# Fitting a minibinder to a β-strand on a bacterial protein

An exposed β-strand poses a double chemical problem. Its backbone offers hydrogen bonds to any strand that lines up beside it, but the partner's side chains must also suit the surrounding mix of greasy and polar groups. Here the strand belongs to the putative regulatory protein SAMN05421659_106152 from Eubacteriales.

The target sequence, possibly a single domain: MTQLINIGFGNIVNSDKIVAIIAPDSAPAKRLVQNSKETGNVVDATQGRRTRAVIITDSAHVILSALLPETISGRYKGEDNE

The starting minibinder, 69 residues long: HSKYLLILLRERSGKFYLYIPAIDRVFTAELKSLEDLKRFIRENYPELRKYMSKSDIENLIRTFAREAQ

A model of the two together, with the target as the first chain:
């Protein structure tokens, strides 16, 4: 069963479409976000707060979240460990 | 497994929308309560079912109810 998870401020995504959750600070992460902005493929779920996670999906889209990557990944773990 | 990436976005204004990137489709509603979500789902059910299973819709309702606390 697909779990929907809150990625901050009531923004919700289906977790089985998430490929990776990375910190925003590295050069590769910054390039990915910039490239996605240029193609119109960024979803900003930070509501103006500091971005703390970059959520990479299995589509062309990247989602920006103000939650830490470990916070988001912790919301996943319950579904596969049962 | 979900066939489509589903993103439920809430704006600061209280406006809420469901975005399905693979088909570039946005469903928009002003949802202030769980009852608003249920009404939105009823009114759009045939169209939503093209992209969401019954289980996806049930999970959406459950997750929204949890977040309304």
């Amino acid at each position: 069963m697909t779990q929907l998870i809150n990625i901050g401020f009531g923004n919700i995504v289906n977790s089985d479409k998430i490929v990776a959750i990375i910190a925003p600070d590295s050069a590769p992460a910054k390039r990915l976000v910039q490239n996605s902005k240029e193609t119109g493929n960024v979803v900003d779920a930070t509501q103006g707060r500091r971005t703390r996670a970059v959520i990479i999906t299995d589509s062309a889209h990247v989602i920006l979240s103000a939650l830490l990557p470990e916070t988001i990944s912790g919301r996943y773990k319950g579904e596969d460990n049962e | 497994h979900s066939k489509y990436l589903l993103i439920l976005l809430r704006e600061r204004s209280g406006k809420f929308y469901l975005y399905i990137p693979a088909i570039d489709r946005v469903f928009t509603a002003e949802l202030k309560s769980l009852e608003d979500l249920k009404r939105f789902i009823r009114e759009n059910y045939p169209e939503l079912r093209k992209y969401m299973s019954k289980s996806d819709i049930e999970n959406l309702i459950r997750t929204f109810a949890r977040e309304a606390q």

The binder's first strand pairs with target Ile12 and Asn14, and its second helix lies across target Leu4. Every structure and outcome here comes from a prediction model, with no binding measured. A script picks each mutation and applies it to the baseline, the best design so far.

## 1. L5F

Binder Leu5, in the first strand, rests against target Lys17 and Thr57. What does an aromatic ring do here?

Result: Computed binding goes down, and the starting design stays. The mutant has no reliable predicted pose, so contacts cannot explain why.

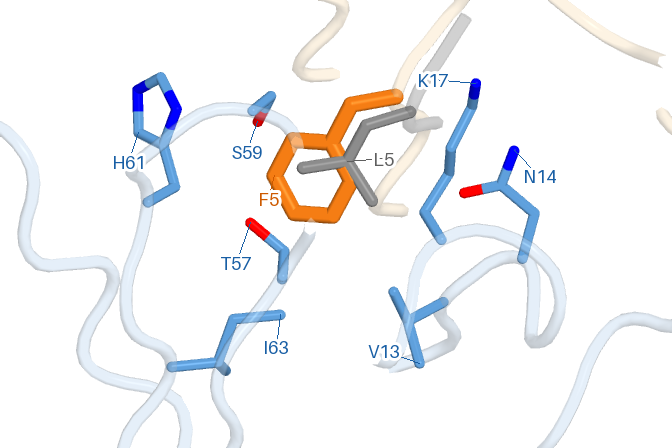
L5F near target Lys17, Thr57 and His61, with the old side chain gray, the new one orange and target residues blue. Dashes in these pictures mark polar contacts in a single prediction; the text follows the consensus of the predictions, so the two can differ.

## 2. I23P

Binder Ile23 sits in a loop, with no lasting target contact. Does a proline there matter?

Result: The calculation strongly favors I23P, which joins the baseline. Pro23 makes no steady contact either, but the interface shifts. Binder Leu5 reaches target His61 and binder Leu9 reaches target Asn11 and Ala45, while some contacts elsewhere disappear. Proline restricts the backbone, so it may help hold the binder in a suitable shape.

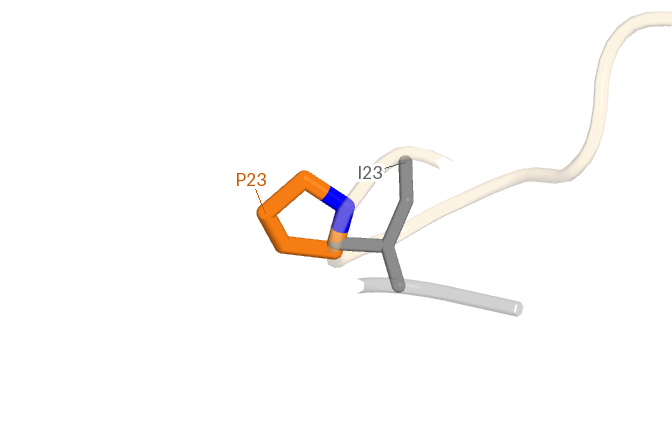
I23P, with the old binder overlaid on the new pose and no target residue near enough to draw.

## 3. L5F with Pro23

Binder Leu5 now touches target Lys17, Thr57 and His61. How does phenylalanine fare in this setting?

Result: It is strongly disfavored. The ring keeps those neighbors and adds target Val13, Ser59 and Ile63, but binder Ser2 stops packing against target Lys17 and binder Leu9 leaves target Ala45. Accommodating the ring may displace the strand.

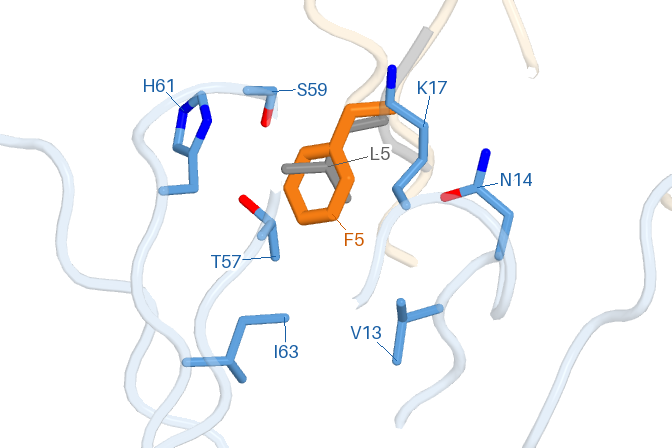
L5F among target Val13, Lys17, Thr57, Ser59, His61 and Ile63.

## 4. D56I

In the second helix, binder Asp56 hydrogen-bonds to the backbone of target Thr2. What if it becomes hydrophobic?

Result: The calculation disfavors the swap. Ile56 leans on Thr2 without the hydrogen bond, and binder Asn59 trades target Met1 for Leu4. This spot probably suits a polar side chain better.

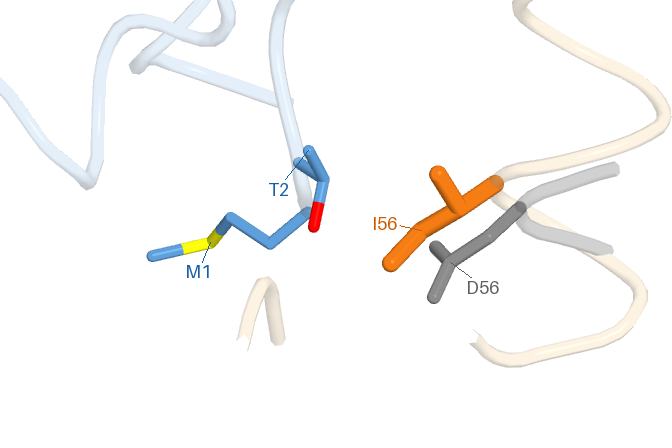
D56I beside target Met1 and Thr2.

## 5. L6Q

Binder Leu6, in the first strand, holds target Asn14 through backbone hydrogen bonds. What follows from giving it an amide side chain?

Result: Computed binding falls sharply. Gln6 keeps those bonds and packs against Asn14, but other contacts change, and binder Leu5 loses target Lys17. Leucine may help seat the strand within the binder's own fold.

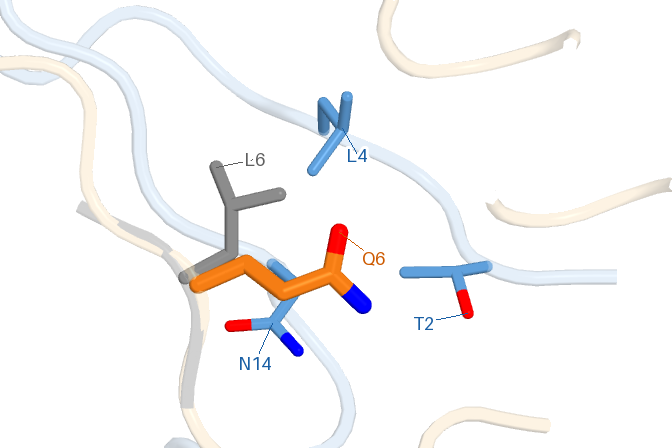
L6Q with target Thr2, Leu4 and Asn14.

## 6. L8W

Further along the strand, binder Leu8 pairs backbones with target Ile12 and packs against it. How does a larger hydrophobic residue compare?

Result: Tryptophan is heavily disfavored by the calculation. Both interactions with Ile12 persist, so the contacts do not explain the drop. The indole may simply be too bulky.

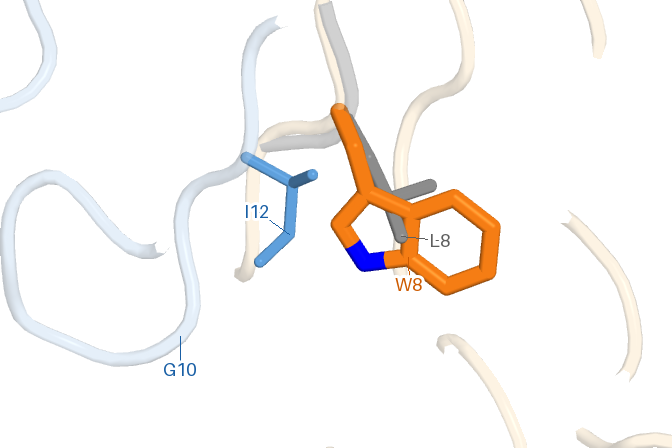
L8W next to target Gly10 and Ile12.

## 7. T63Y

Binder Thr63, on the second helix, lies against target Leu4 and Ile12. What does this greasy patch make of tyrosine?

Result: Computed binding drops steeply. Tyr63 touches the same residues, while binder Asp56 loses its bond to target Thr2. A large ring could be nudging the helix out of place.

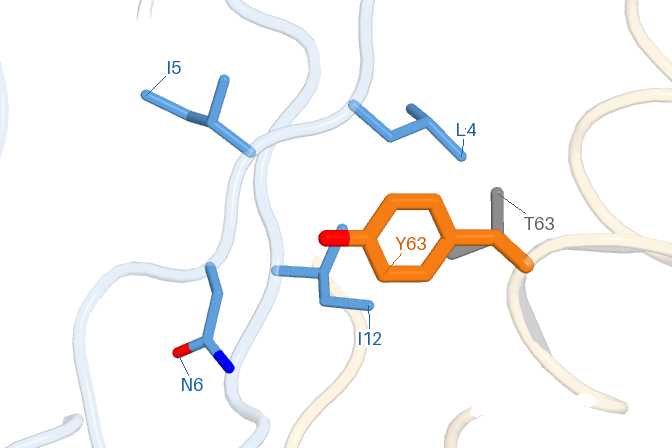
T63Y facing target Leu4, Ile5, Asn6 and Ile12.

## 8. E67K

Near that helix's end, binder Glu67 contacts target Ile12. What does reversing its charge do?

Result: Computed binding goes down. Lys67 only grazes target Asn6 and Ile12, so looser packing may matter as much as the charge.

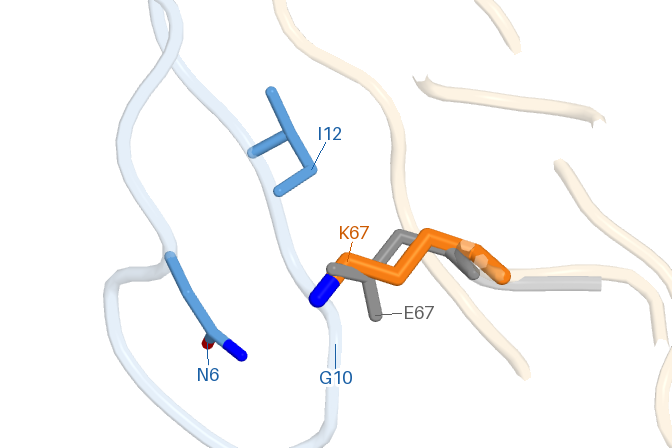
E67K near target Asn6, Gly10 and Ile12.

## 9. L6I

Binder Leu6 bonds to target Asn14 through its backbone. Can the site tell leucine from its isomer?

Result: Isoleucine is strongly disfavored. It keeps the pairing and touches target Leu4 and Asn14, but binder Ser2 loses hydrogen bonds to target Asp16 and Lys17. With glutamine also disfavored, leucine's particular shape seems to count, beyond its greasiness.

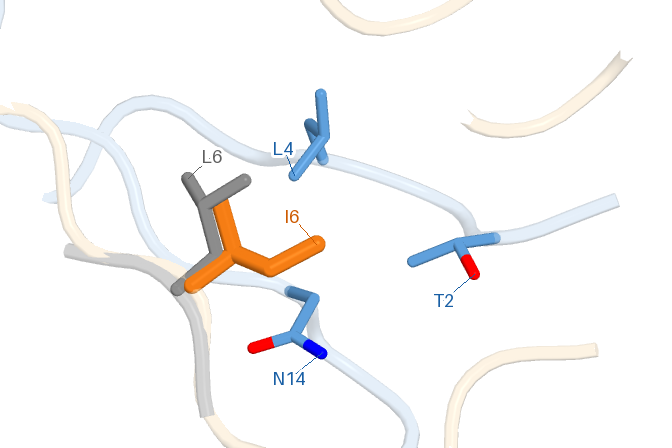
L6I alongside target Thr2, Leu4 and Asn14.

## 10. L9T

From the first strand, binder Leu9 covers target Asn11, Val43 and Ala45. How does threonine, a smaller residue common in strands, compare?

Result: The mutation lowers computed binding. Thr9 scarcely reaches Asn11 and Val43, suggesting that it is too short to cover this patch.

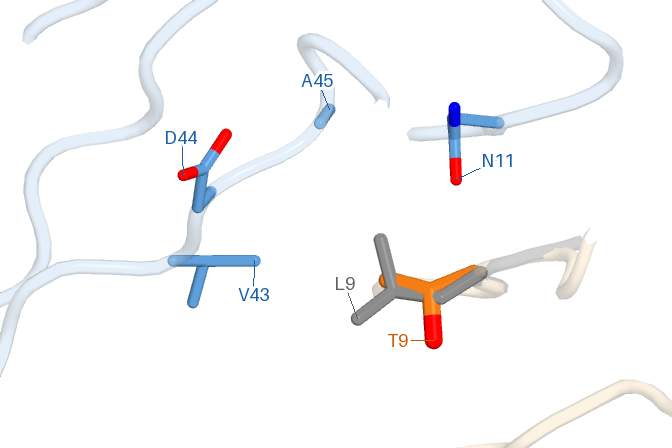
L9T with target Asn11, Val43, Asp44 and Ala45.

## 11. S2L

In the N-terminal loop, binder Ser2 hydrogen-bonds to target Asp16 with its hydroxyl, and to Asp16 and Lys17 with its backbone. What happens with leucine here?

Result: There is a large fall in computed binding. Leu2 settles against target Thr2 and Asn14, giving up Lys17 and the side-chain bond to Asp16. A small hydroxyl probably suits these charged neighbors better.

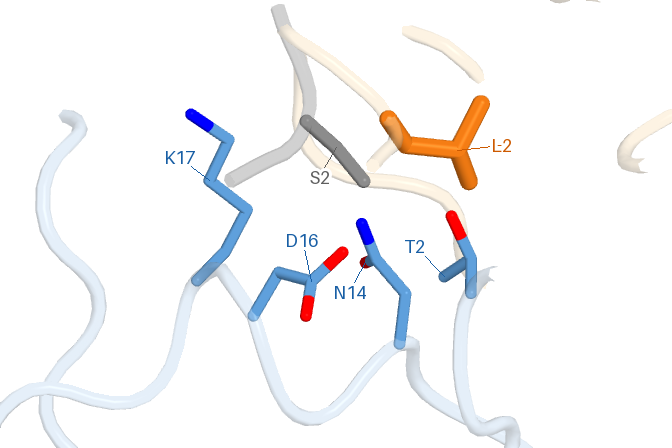
S2L amid target Thr2, Asn14, Asp16 and Lys17.

## 12. P21Y

Binder Pro21, in the second strand, sits against target His61. What comes of exchanging it for tyrosine?

Result: Computed binding goes up, and the baseline now carries both I23P and P21Y. Tyr21 contacts His61, while binder Tyr19 lets go of it and binder Leu9 leaves target Ala45. An aromatic ring may fit the histidine better, or the strand may benefit from losing a proline.

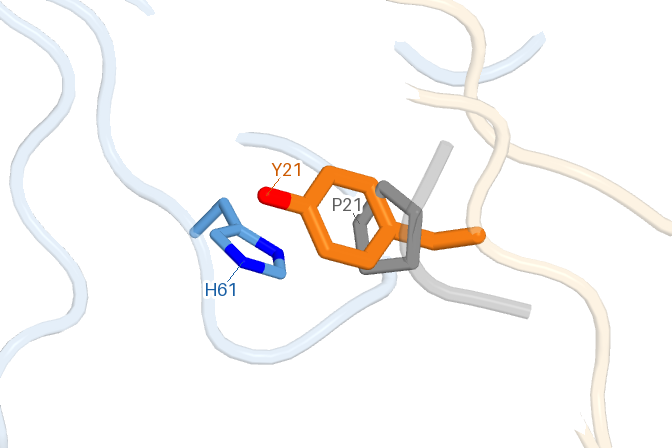
P21Y beside target His61.

## 13. R10Q

Binder Arg10, in the first strand, touches target Gly10, and its backbone bonds to target Asn11 and Gln47. How does neutral glutamine do?

Result: It is disfavored relative to the new baseline. The backbone bonds survive but the Gly10 contact goes, so arginine's reach may be useful.

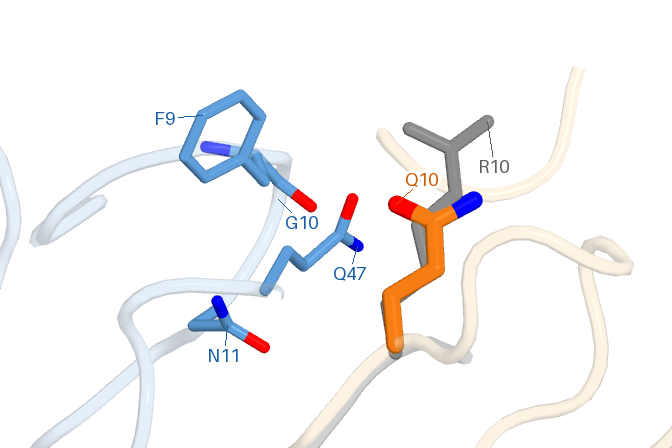
R10Q near target Phe9, Gly10, Asn11 and Gln47.

## 14. I7M

Midway along the first strand, binder Ile7 meets target Val43 and Ile63. What does flexible methionine change?

Result: Computed binding declines. Met7 has the same partners, leaving the contacts uninformative. Isoleucine's β-branching may support the strand better.

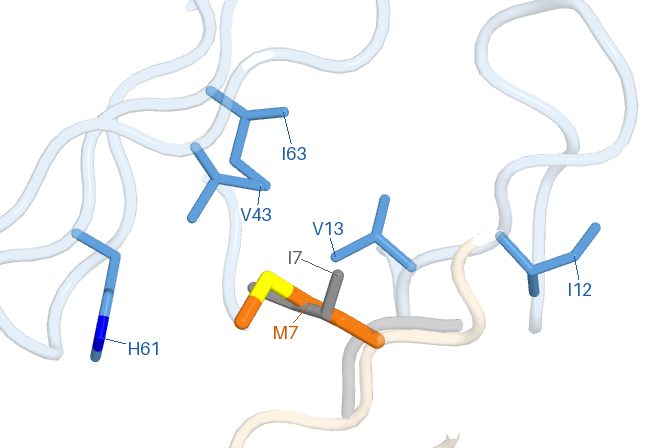
I7M with target Val43, Ile63 and their neighbors.

## 15. L9S

In this baseline, binder Leu9 rests on target Asn11 and Val43. What if it offers a small hydroxyl instead?

Result: The calculation strongly disfavors serine. Ser9 hydrogen-bonds to Asn11 but abandons Val43. As with threonine, the likely cost is lost hydrophobic packing, which the new bond does not appear to repay.

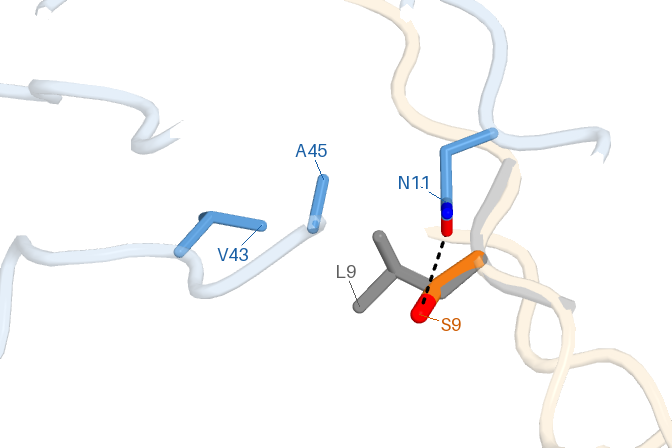
L9S by target Asn11, Val43 and Ala45.

## 16. D56N

Binder Asp56 still bonds to the backbone of target Thr2. Does switching to its neutral amide matter?

Result: Computed binding is essentially unchanged, and the baseline keeps aspartate. Asn56 only brushes target Met1 and Thr2, so neither the charge nor that bond seems essential. Isoleucine's earlier penalty may reflect its greasiness or branching.

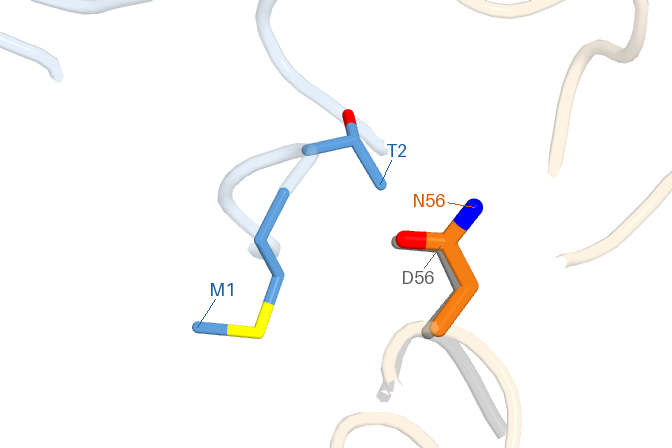
D56N near target Met1 and Thr2.

## 17. E11H

Binder Glu11, at the end of the first strand, makes only glancing contact with target Gln47. What difference does histidine make?

Result: The calculation has no real preference, and glutamate stays. His11 is just as marginal a partner for Gln47, which suggests a peripheral position.

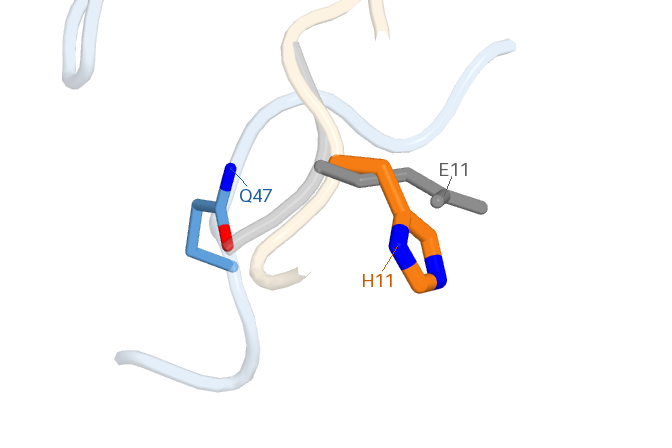
E11H next to target Gln47.

## 18. L5V

Binder Leu5 remains against target Lys17, Thr57 and His61. How does a smaller side chain fare?

Result: Valine sends computed binding far down. It keeps Lys17 and Thr57 but exchanges His61 for Ser59. Since phenylalanine is also disfavored, this site appears to prefer leucine's intermediate size and shape.

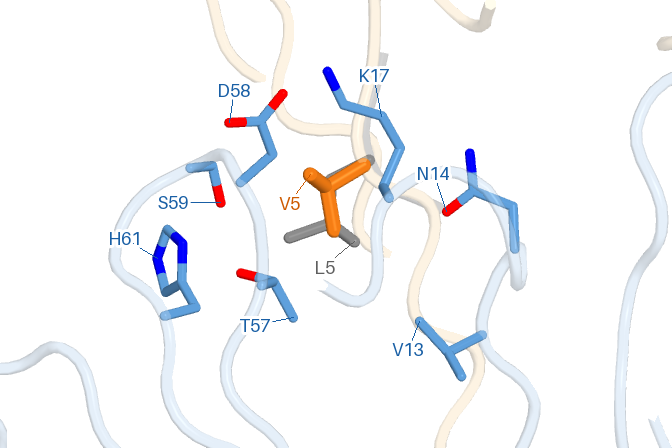
L5V among target Lys17, Thr57, Ser59 and His61.

## What this target wants

The best design carries I23P and P21Y, and the calculation favors it strongly over the start.

Its sequence: HSKYLLILLRERSGKFYLYIYAPDRVFTAELKSLEDLKRFIRENYPELRKYMSKSDIENLIRTFAREAQ

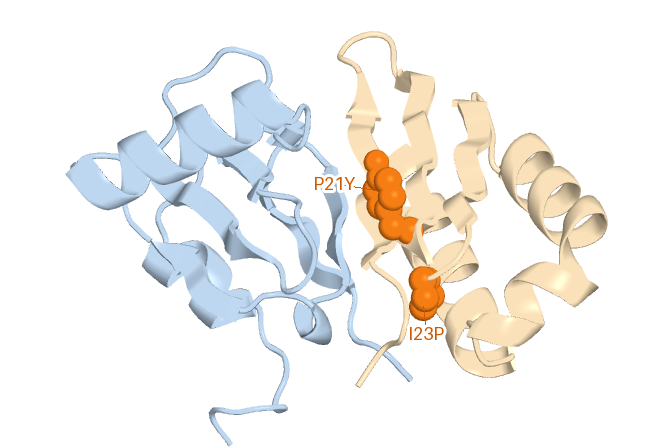
The final complex, with the target pale blue, the binder pale orange, and binder Tyr21 and Pro23 as orange spheres.

The predictions favor a binder strand whose Leu6 and Leu8 pair backbones with target Asn14 and Ile12, and whose aliphatic side chains are closely fitted. Binder Leu5 meets target Lys17, Thr57 and His61, binder Ile7 meets target Val43 and Ile63, and binder Leu9 covers target Asn11 and Val43.

Around that strand, they favor a small hydrogen-bonding Ser2 for target Asp16, a long Arg10 by target Gly10, and an aromatic Tyr21 against target His61. On the binder's helix, compact Thr63 suits target Leu4 and Ile12, glutamate is preferred to lysine at 67, and either aspartate or asparagine serves at 56. The largest predicted gain comes from Pro23, in a binder loop with no steady target contact.

By the same predictions, the things to avoid are large rings at binder positions 5, 8 and 63, short polar residues at 9, and greasy ones at 2 and 56. Even conservative swaps at 5, 6 and 7 lower computed binding, so shape appears to matter along this strand as well as hydrophobicity.